Side chain changes in a nanobody against a RelE/ParE family toxin

The target is a RelE/ParE family toxin from a type II toxin-antitoxin system in Weeksellaceae. The site is a largely helical surface, together with a strand near the start of the chain.

The target sequence: MRVVFTKIAEISYGEILQFLSEVWTQREMNVFIDDVESIVTQLMEGKYRMFQKSQAGTRSALIGKKHVRMFFRKENENQINVILFFDMRQNPEKIIDLL

The starting binder, a 118-residue nanobody: EVQLVESGGGVVQPGGSLRLSCAASGFILQFYKMAWYRQAAGIERELIASIYARGATHYVDSVKGRFTISRDNSENTMYLQMNSLRAEDTGLYYCARLDPGGGGNNYWGQGTLVTVSS

Residues are numbered sequentially along each chain, and the nanobody's binding loops are called CDR1, CDR2 and CDR3. Each step makes one change to the parent sequence, the best design so far. All structures and binding outcomes here come from a model's predictions, and none is measured.

We begin in CDR3 with Y to N at position 107, where the tyrosine hydrogen bonds to the target's E10. The prediction suggests roughly unchanged binding, and the parent sequence stays. The shorter asparagine only grazes E10, and the binder's A53 loses contact with target I33, so neither interaction seems essential.

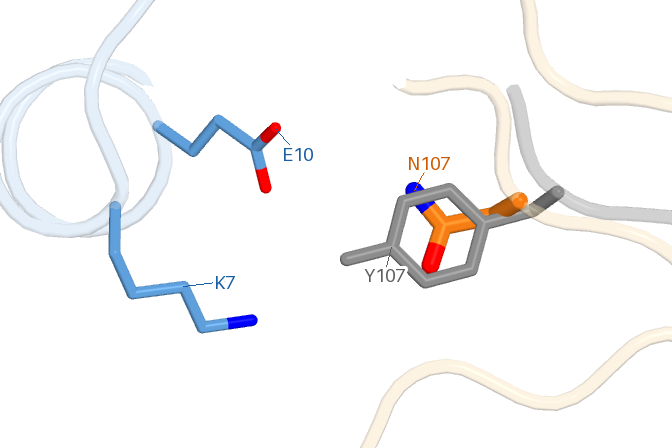
Y to N at position 107, with the old side chain in gray, the new one in orange and target residues K7 and E10 in blue. In every panel, a dashed line is a polar contact in that particular model; the text counts only contacts that most of the models share.

Next comes G to P at position 103, a CDR3 glycine whose backbone hydrogen bonds to the target's R2. This is expected to impair binding severely. The model cannot place the variant reliably, but proline restricts the backbone and lacks an amide hydrogen, either of which could disrupt the fit against the target's strand.

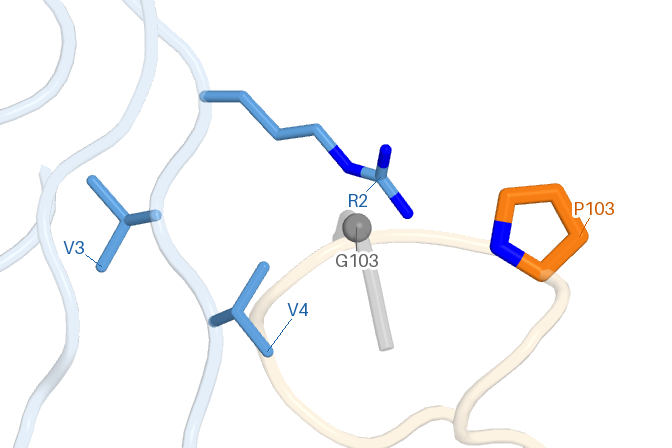
G to P at position 103, with the variant laid onto the earlier pose beside target R2, V3 and V4.

In CDR1, Y to L at position 32 replaces a ring that rests on the target's L17. The leucine form is predicted to perform far worse than the parent sequence. Its placement is uncertain. Leucine is still hydrophobic, so the missing ingredient may be tyrosine's reach or flat shape.

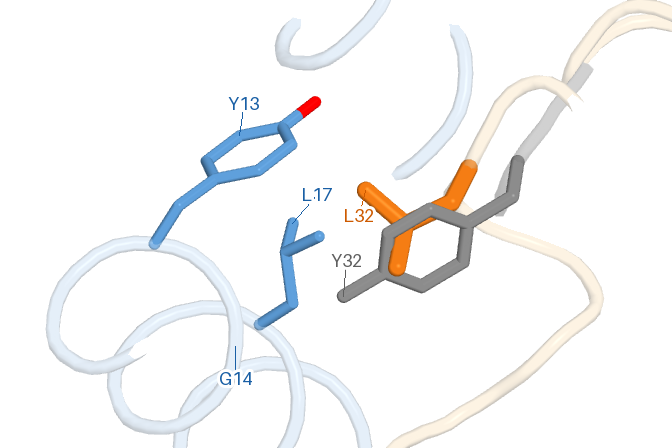
Y to L at position 32, near target Y13, G14 and L17.

R to L at position 97 changes a CDR3 arginine that just brushes the target's E10. Compared with the parent sequence, the variant ranks far lower for predicted binding. No dependable pose emerges, and such a faint original contact does little to explain the drop.

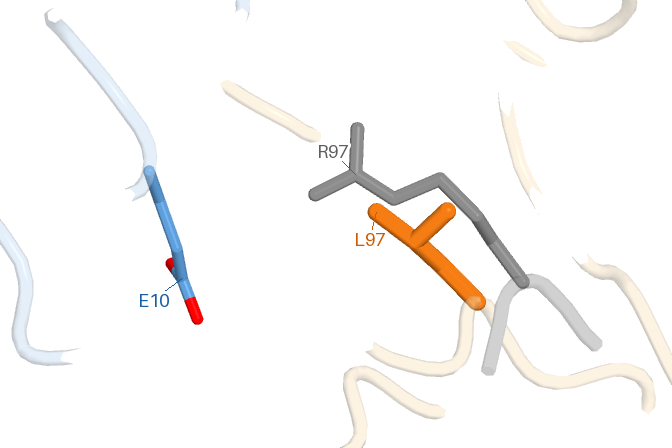
R to L at position 97, with target E10.

The binder's R54, in CDR2, lies against the target's N30 and forms a salt bridge with its D34. R to Q at position 54 confers weaker modelled binding. The variant's contacts are uncertain, but glutamine is neutral, so losing the charge pair is a plausible cause.

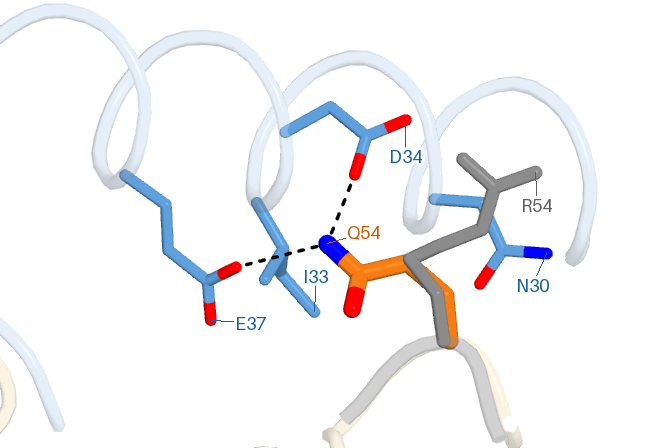
R to Q at position 54, near target N30, I33, D34 and E37.

G to D at position 101 alters a CDR3 glycine in light contact with the target's V3, F5, V40 and M44. The calculation suggests much poorer binding and offers no trustworthy pose. Those neighbors are all nonpolar, so an aspartate would probably crowd them while giving up water with no partner for its charge.

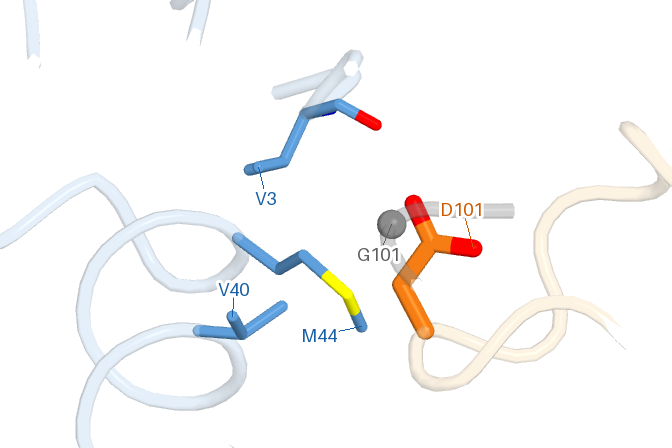
G to D at position 101, among target V3, V40 and M44.

F to Y at position 31 adds a hydroxyl to a CDR1 ring that sits against the target's L17, S21, M29 and I33. This is predicted to improve binding greatly, and the variant becomes the parent sequence. Tyrosine touches the same residues, while the binder's A53 slips off I33. The hydroxyl may suit the polar rim of this hydrophobic patch, though the contacts do not account for the gain.

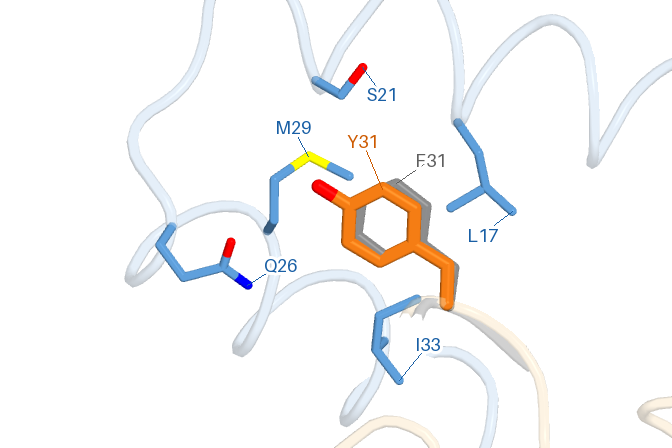
F to Y at position 31, with target L17, S21, Q26, M29 and I33.

In this parent sequence, the backbone of G103 hydrogen bonds to both R2 and the V3 backbone of the target. With G to S at position 103, the nanobody performs worse in the prediction. Serine keeps the R2 bond and leans on target V4, but the V3 bond disappears. Together with the proline result, this hints that the loop needs glycine's flexibility here.

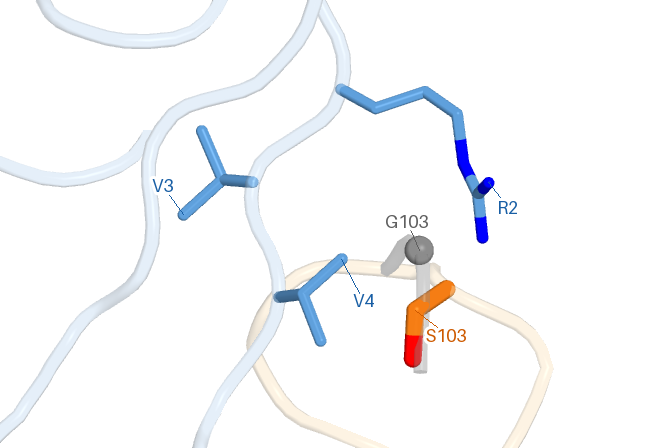
G to S at position 103, beside target R2, V3 and V4.

R to T at position 54 replaces the CDR2 arginine, which now presses on target N30 and D34 and retains its salt bridge. The variant ranks far below the parent sequence for computed binding, and its position on the target is unresolved. Like glutamine, threonine has no charge to offer D34, and it is shorter still.

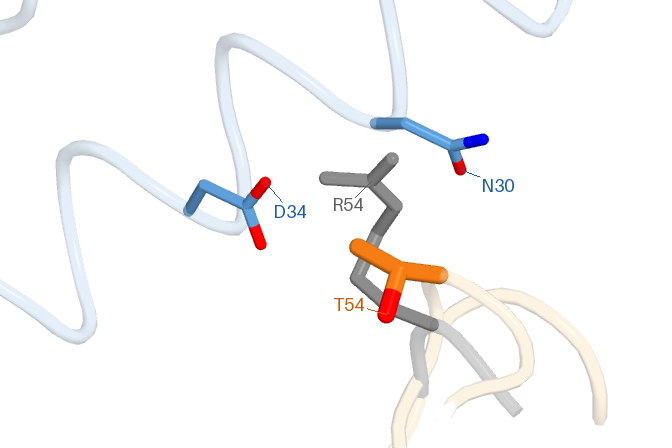
R to T at position 54, near target N30 and D34.

Back in CDR3, G to N at position 102 puts a side chain on a residue that only skims the target's V3. The change confers improved predicted binding and is carried forward. N102 hydrogen bonds to the backbone of target M1 and V3, pairs its own backbone with that of V3, and rests on M44. A small amide is well suited to the exposed backbone groups of a strand, which likely explains the benefit. Elsewhere, the binder's R97 gains a salt bridge with target E10 and its D99 settles against target F5 and E10, while its Y107 loses the E10 hydrogen bond.

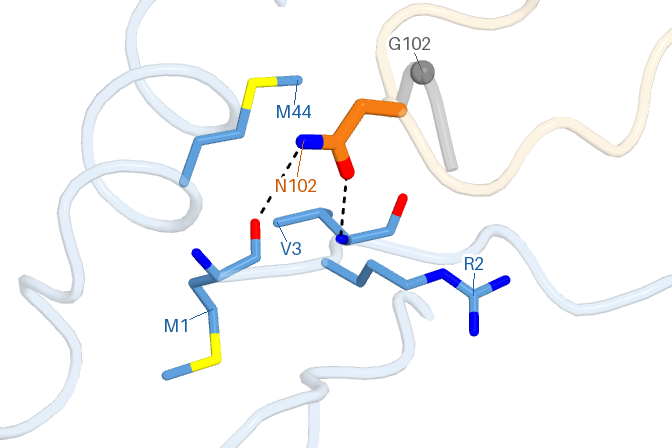
G to N at position 102, with target M1, R2, V3 and M44.

N to W at position 102 then swaps that asparagine, with its bonds to target M1 and V3, for a large aromatic. The model points to much poorer binding. Tryptophan lies against target R2 and M44 and keeps the backbone pairing with V3, but asparagine's other hydrogen bonds go, as does the bond from binder G103 to V3. New bonds from the binder's N105 and Y107 to target E10 do not compensate. Bulk seems a poor substitute for hydrogen bonding along this strand.

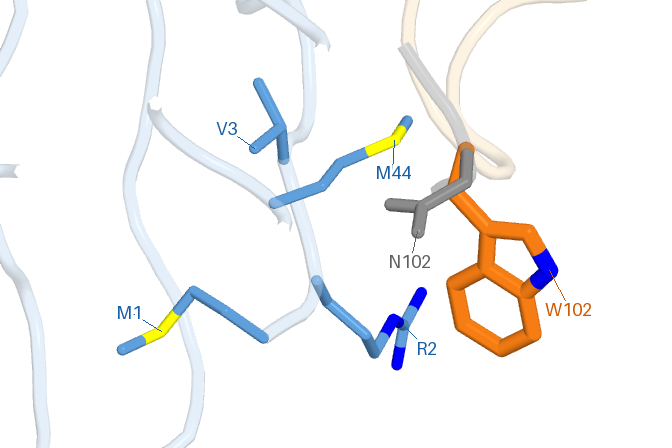
N to W at position 102, with target M1, R2, V3 and M44.

P to L at position 100 changes a CDR3 proline nestled against the target's F5, Y13 and V40. Binding is expected to improve, and leucine joins the parent sequence. It contacts F5 and Y13 but no longer V40. The binder's Y107 returns to target E10, while its R97 salt bridge and D99 packing are lost. A flexible hydrophobic residue may fit the aromatic rings better or let the loop relax, though the contacts alone do not settle this.

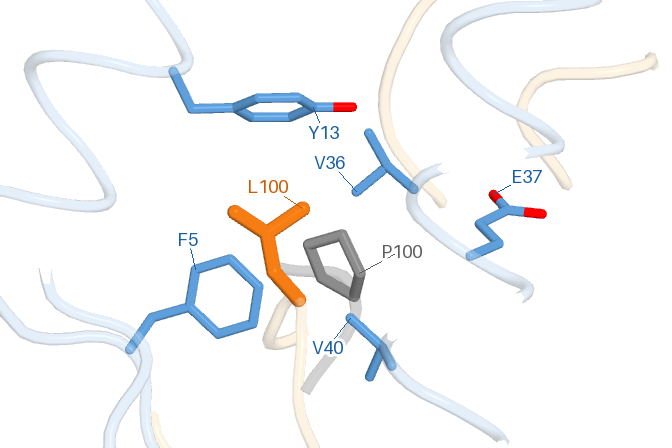
P to L at position 100, near target F5, Y13, V36, E37 and V40.

R to G at position 97 removes a side chain that is once again only just in reach of target E10. The glycine form performs far worse than the parent sequence in the model. It has no stable contact with the target, although the binder's L100 and N106 now engage E10 and its Y107 bonds to target K7. Since leucine also fares badly here, arginine may support the shape of CDR3 or offset nearby negative charge.

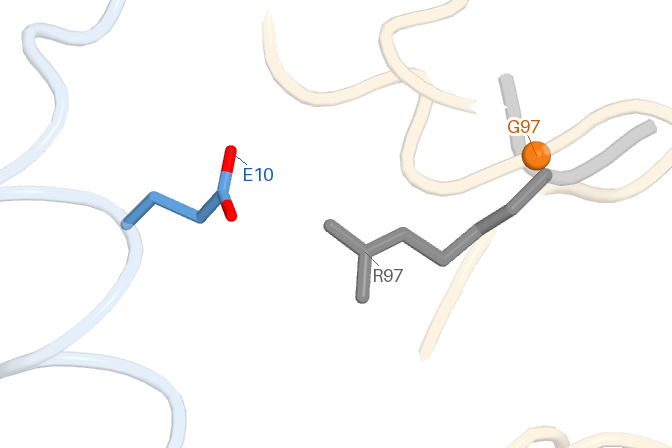
R to G at position 97, with target E10.

In CDR1, I to E at position 28 replaces an isoleucine that leans on the target's Q18. Set against the parent sequence, this variant ranks far lower for predicted binding. Glutamate makes only glancing contact with target Q18 and S21, and the binder's Q30 loses its hydrogen bond to target Q26, though binder Y107 gains one to target K7. A charged side chain probably prefers water, loosening this end of the loop.

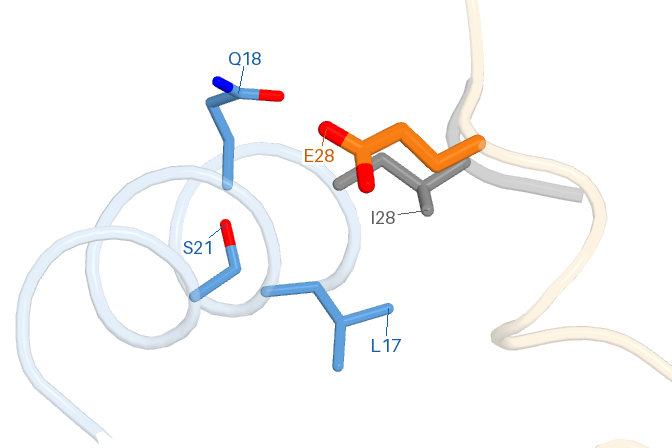
I to E at position 28, near target L17, Q18 and S21.

Y to A at position 107 trims away a ring that both touches and hydrogen bonds to the target's E10. This makes little difference to predicted binding, and the parent sequence keeps its tyrosine. Alanine makes no lasting target contact. As with asparagine earlier, the result suggests that this hydrogen bond contributes little.

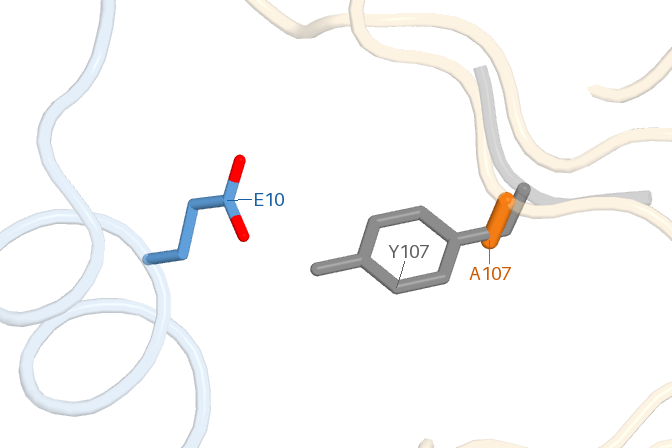
Y to A at position 107, with target E10.

L to Y at position 100 exchanges the leucine lying against target F5 and Y13 for an aromatic residue. It confers greatly diminished binding in the prediction. Tyrosine keeps both partners and also reaches target E37, but the binder's Y32 loses contact with Y13, and its D99 moves away from target E10. The larger ring may fit only by displacing its neighbors.

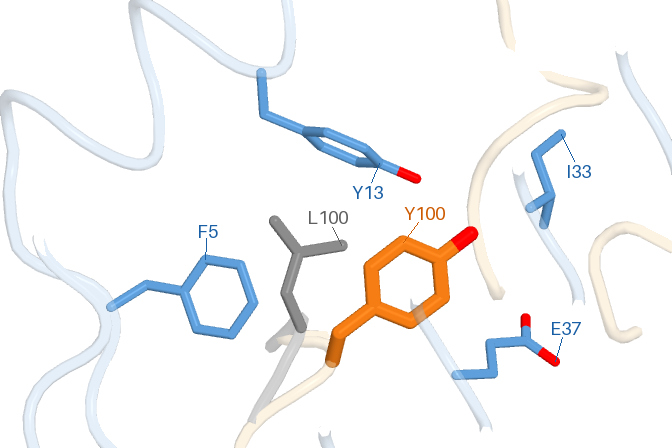
L to Y at position 100, near target F5, Y13, I33 and E37.

R to P at position 54 replaces the arginine that contacts target N30 and pairs with D34. The calculation suggests far poorer binding. The nanobody shifts, leaving proline loosely beside target Q18 and S21. The binder's Y31 moves from target L17 to I11, G14 and E15, and its I28 and Q30 lose their partners. With glutamine and threonine also ranking lower, the salt bridge appears to help hold the nanobody in place, and proline may distort CDR2 as well.

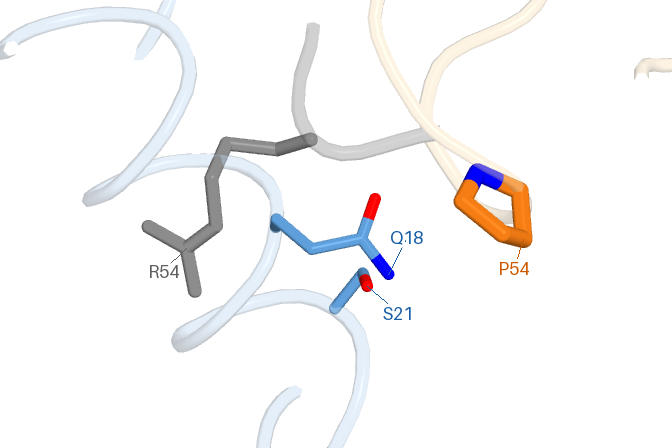
R to P at position 54, with the old binder laid onto the new pose near target Q18 and S21.

Y to M at position 31 puts a flexible chain where the ring meets the target's L17, S21, M29 and I33. This is expected to impair binding sharply. Methionine keeps the hydrophobic partners but loses S21, while the binder's A53 regains I33. Phenylalanine also reaches S21 yet ranks below tyrosine, so the ring and its hydroxyl may both matter.

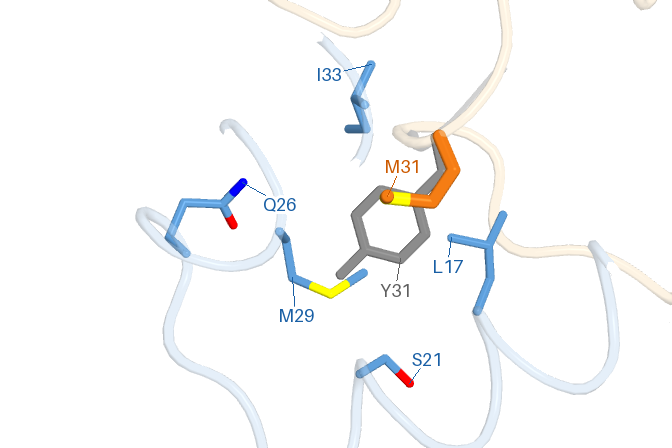
Y to M at position 31, with target L17, S21, Q26, M29 and I33.

The best design in the series carries F to Y at position 31, G to N at position 102 and P to L at position 100. Its predicted binding is far better than that of the starting nanobody, and its interface is modelled with confidence.

Its sequence: EVQLVESGGGVVQPGGSLRLSCAASGFILQYYKMAWYRQAAGIERELIASIYARGATHYVDSVKGRFTISRDNSENTMYLQMNSLRAEDTGLYYCARLDLGNGGNNYWGQGTLVTVSS

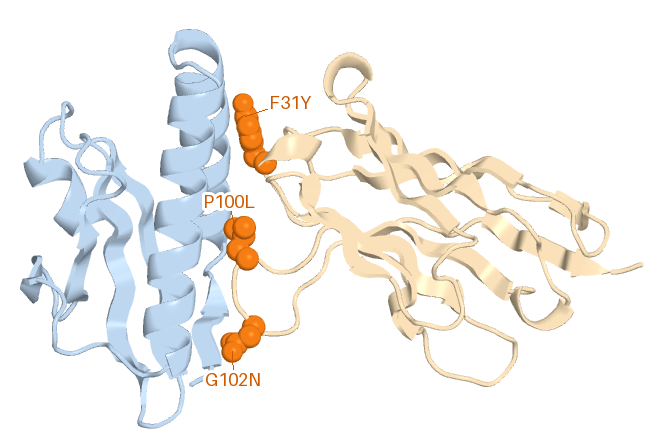
The whole final complex, with the target in pale blue, the binder in pale orange and the side chains that differ from the start as orange spheres.

On the target's helical face, the predictions favor tyrosines at binder positions 31 and 32, the first against target L17, S21, M29 and I33 and the second against Y13 and L17. They also favor isoleucine at position 28 beside target Q18, and a long, positive arginine at position 54 to pair with target D34. In CDR3, they prefer a medium-sized hydrophobic leucine at position 100 against target F5 and Y13, and an asparagine at 102 to hydrogen bond with the target's strand. Glycine at 103 and arginine at 97 are worth keeping, while position 107 tolerates smaller residues.

The predictions argue against acidic side chains at binder positions 28 and 101, large aromatics at 100 and 102, and the loss of either ring at 31 and 32 or either arginine at 54 and 97.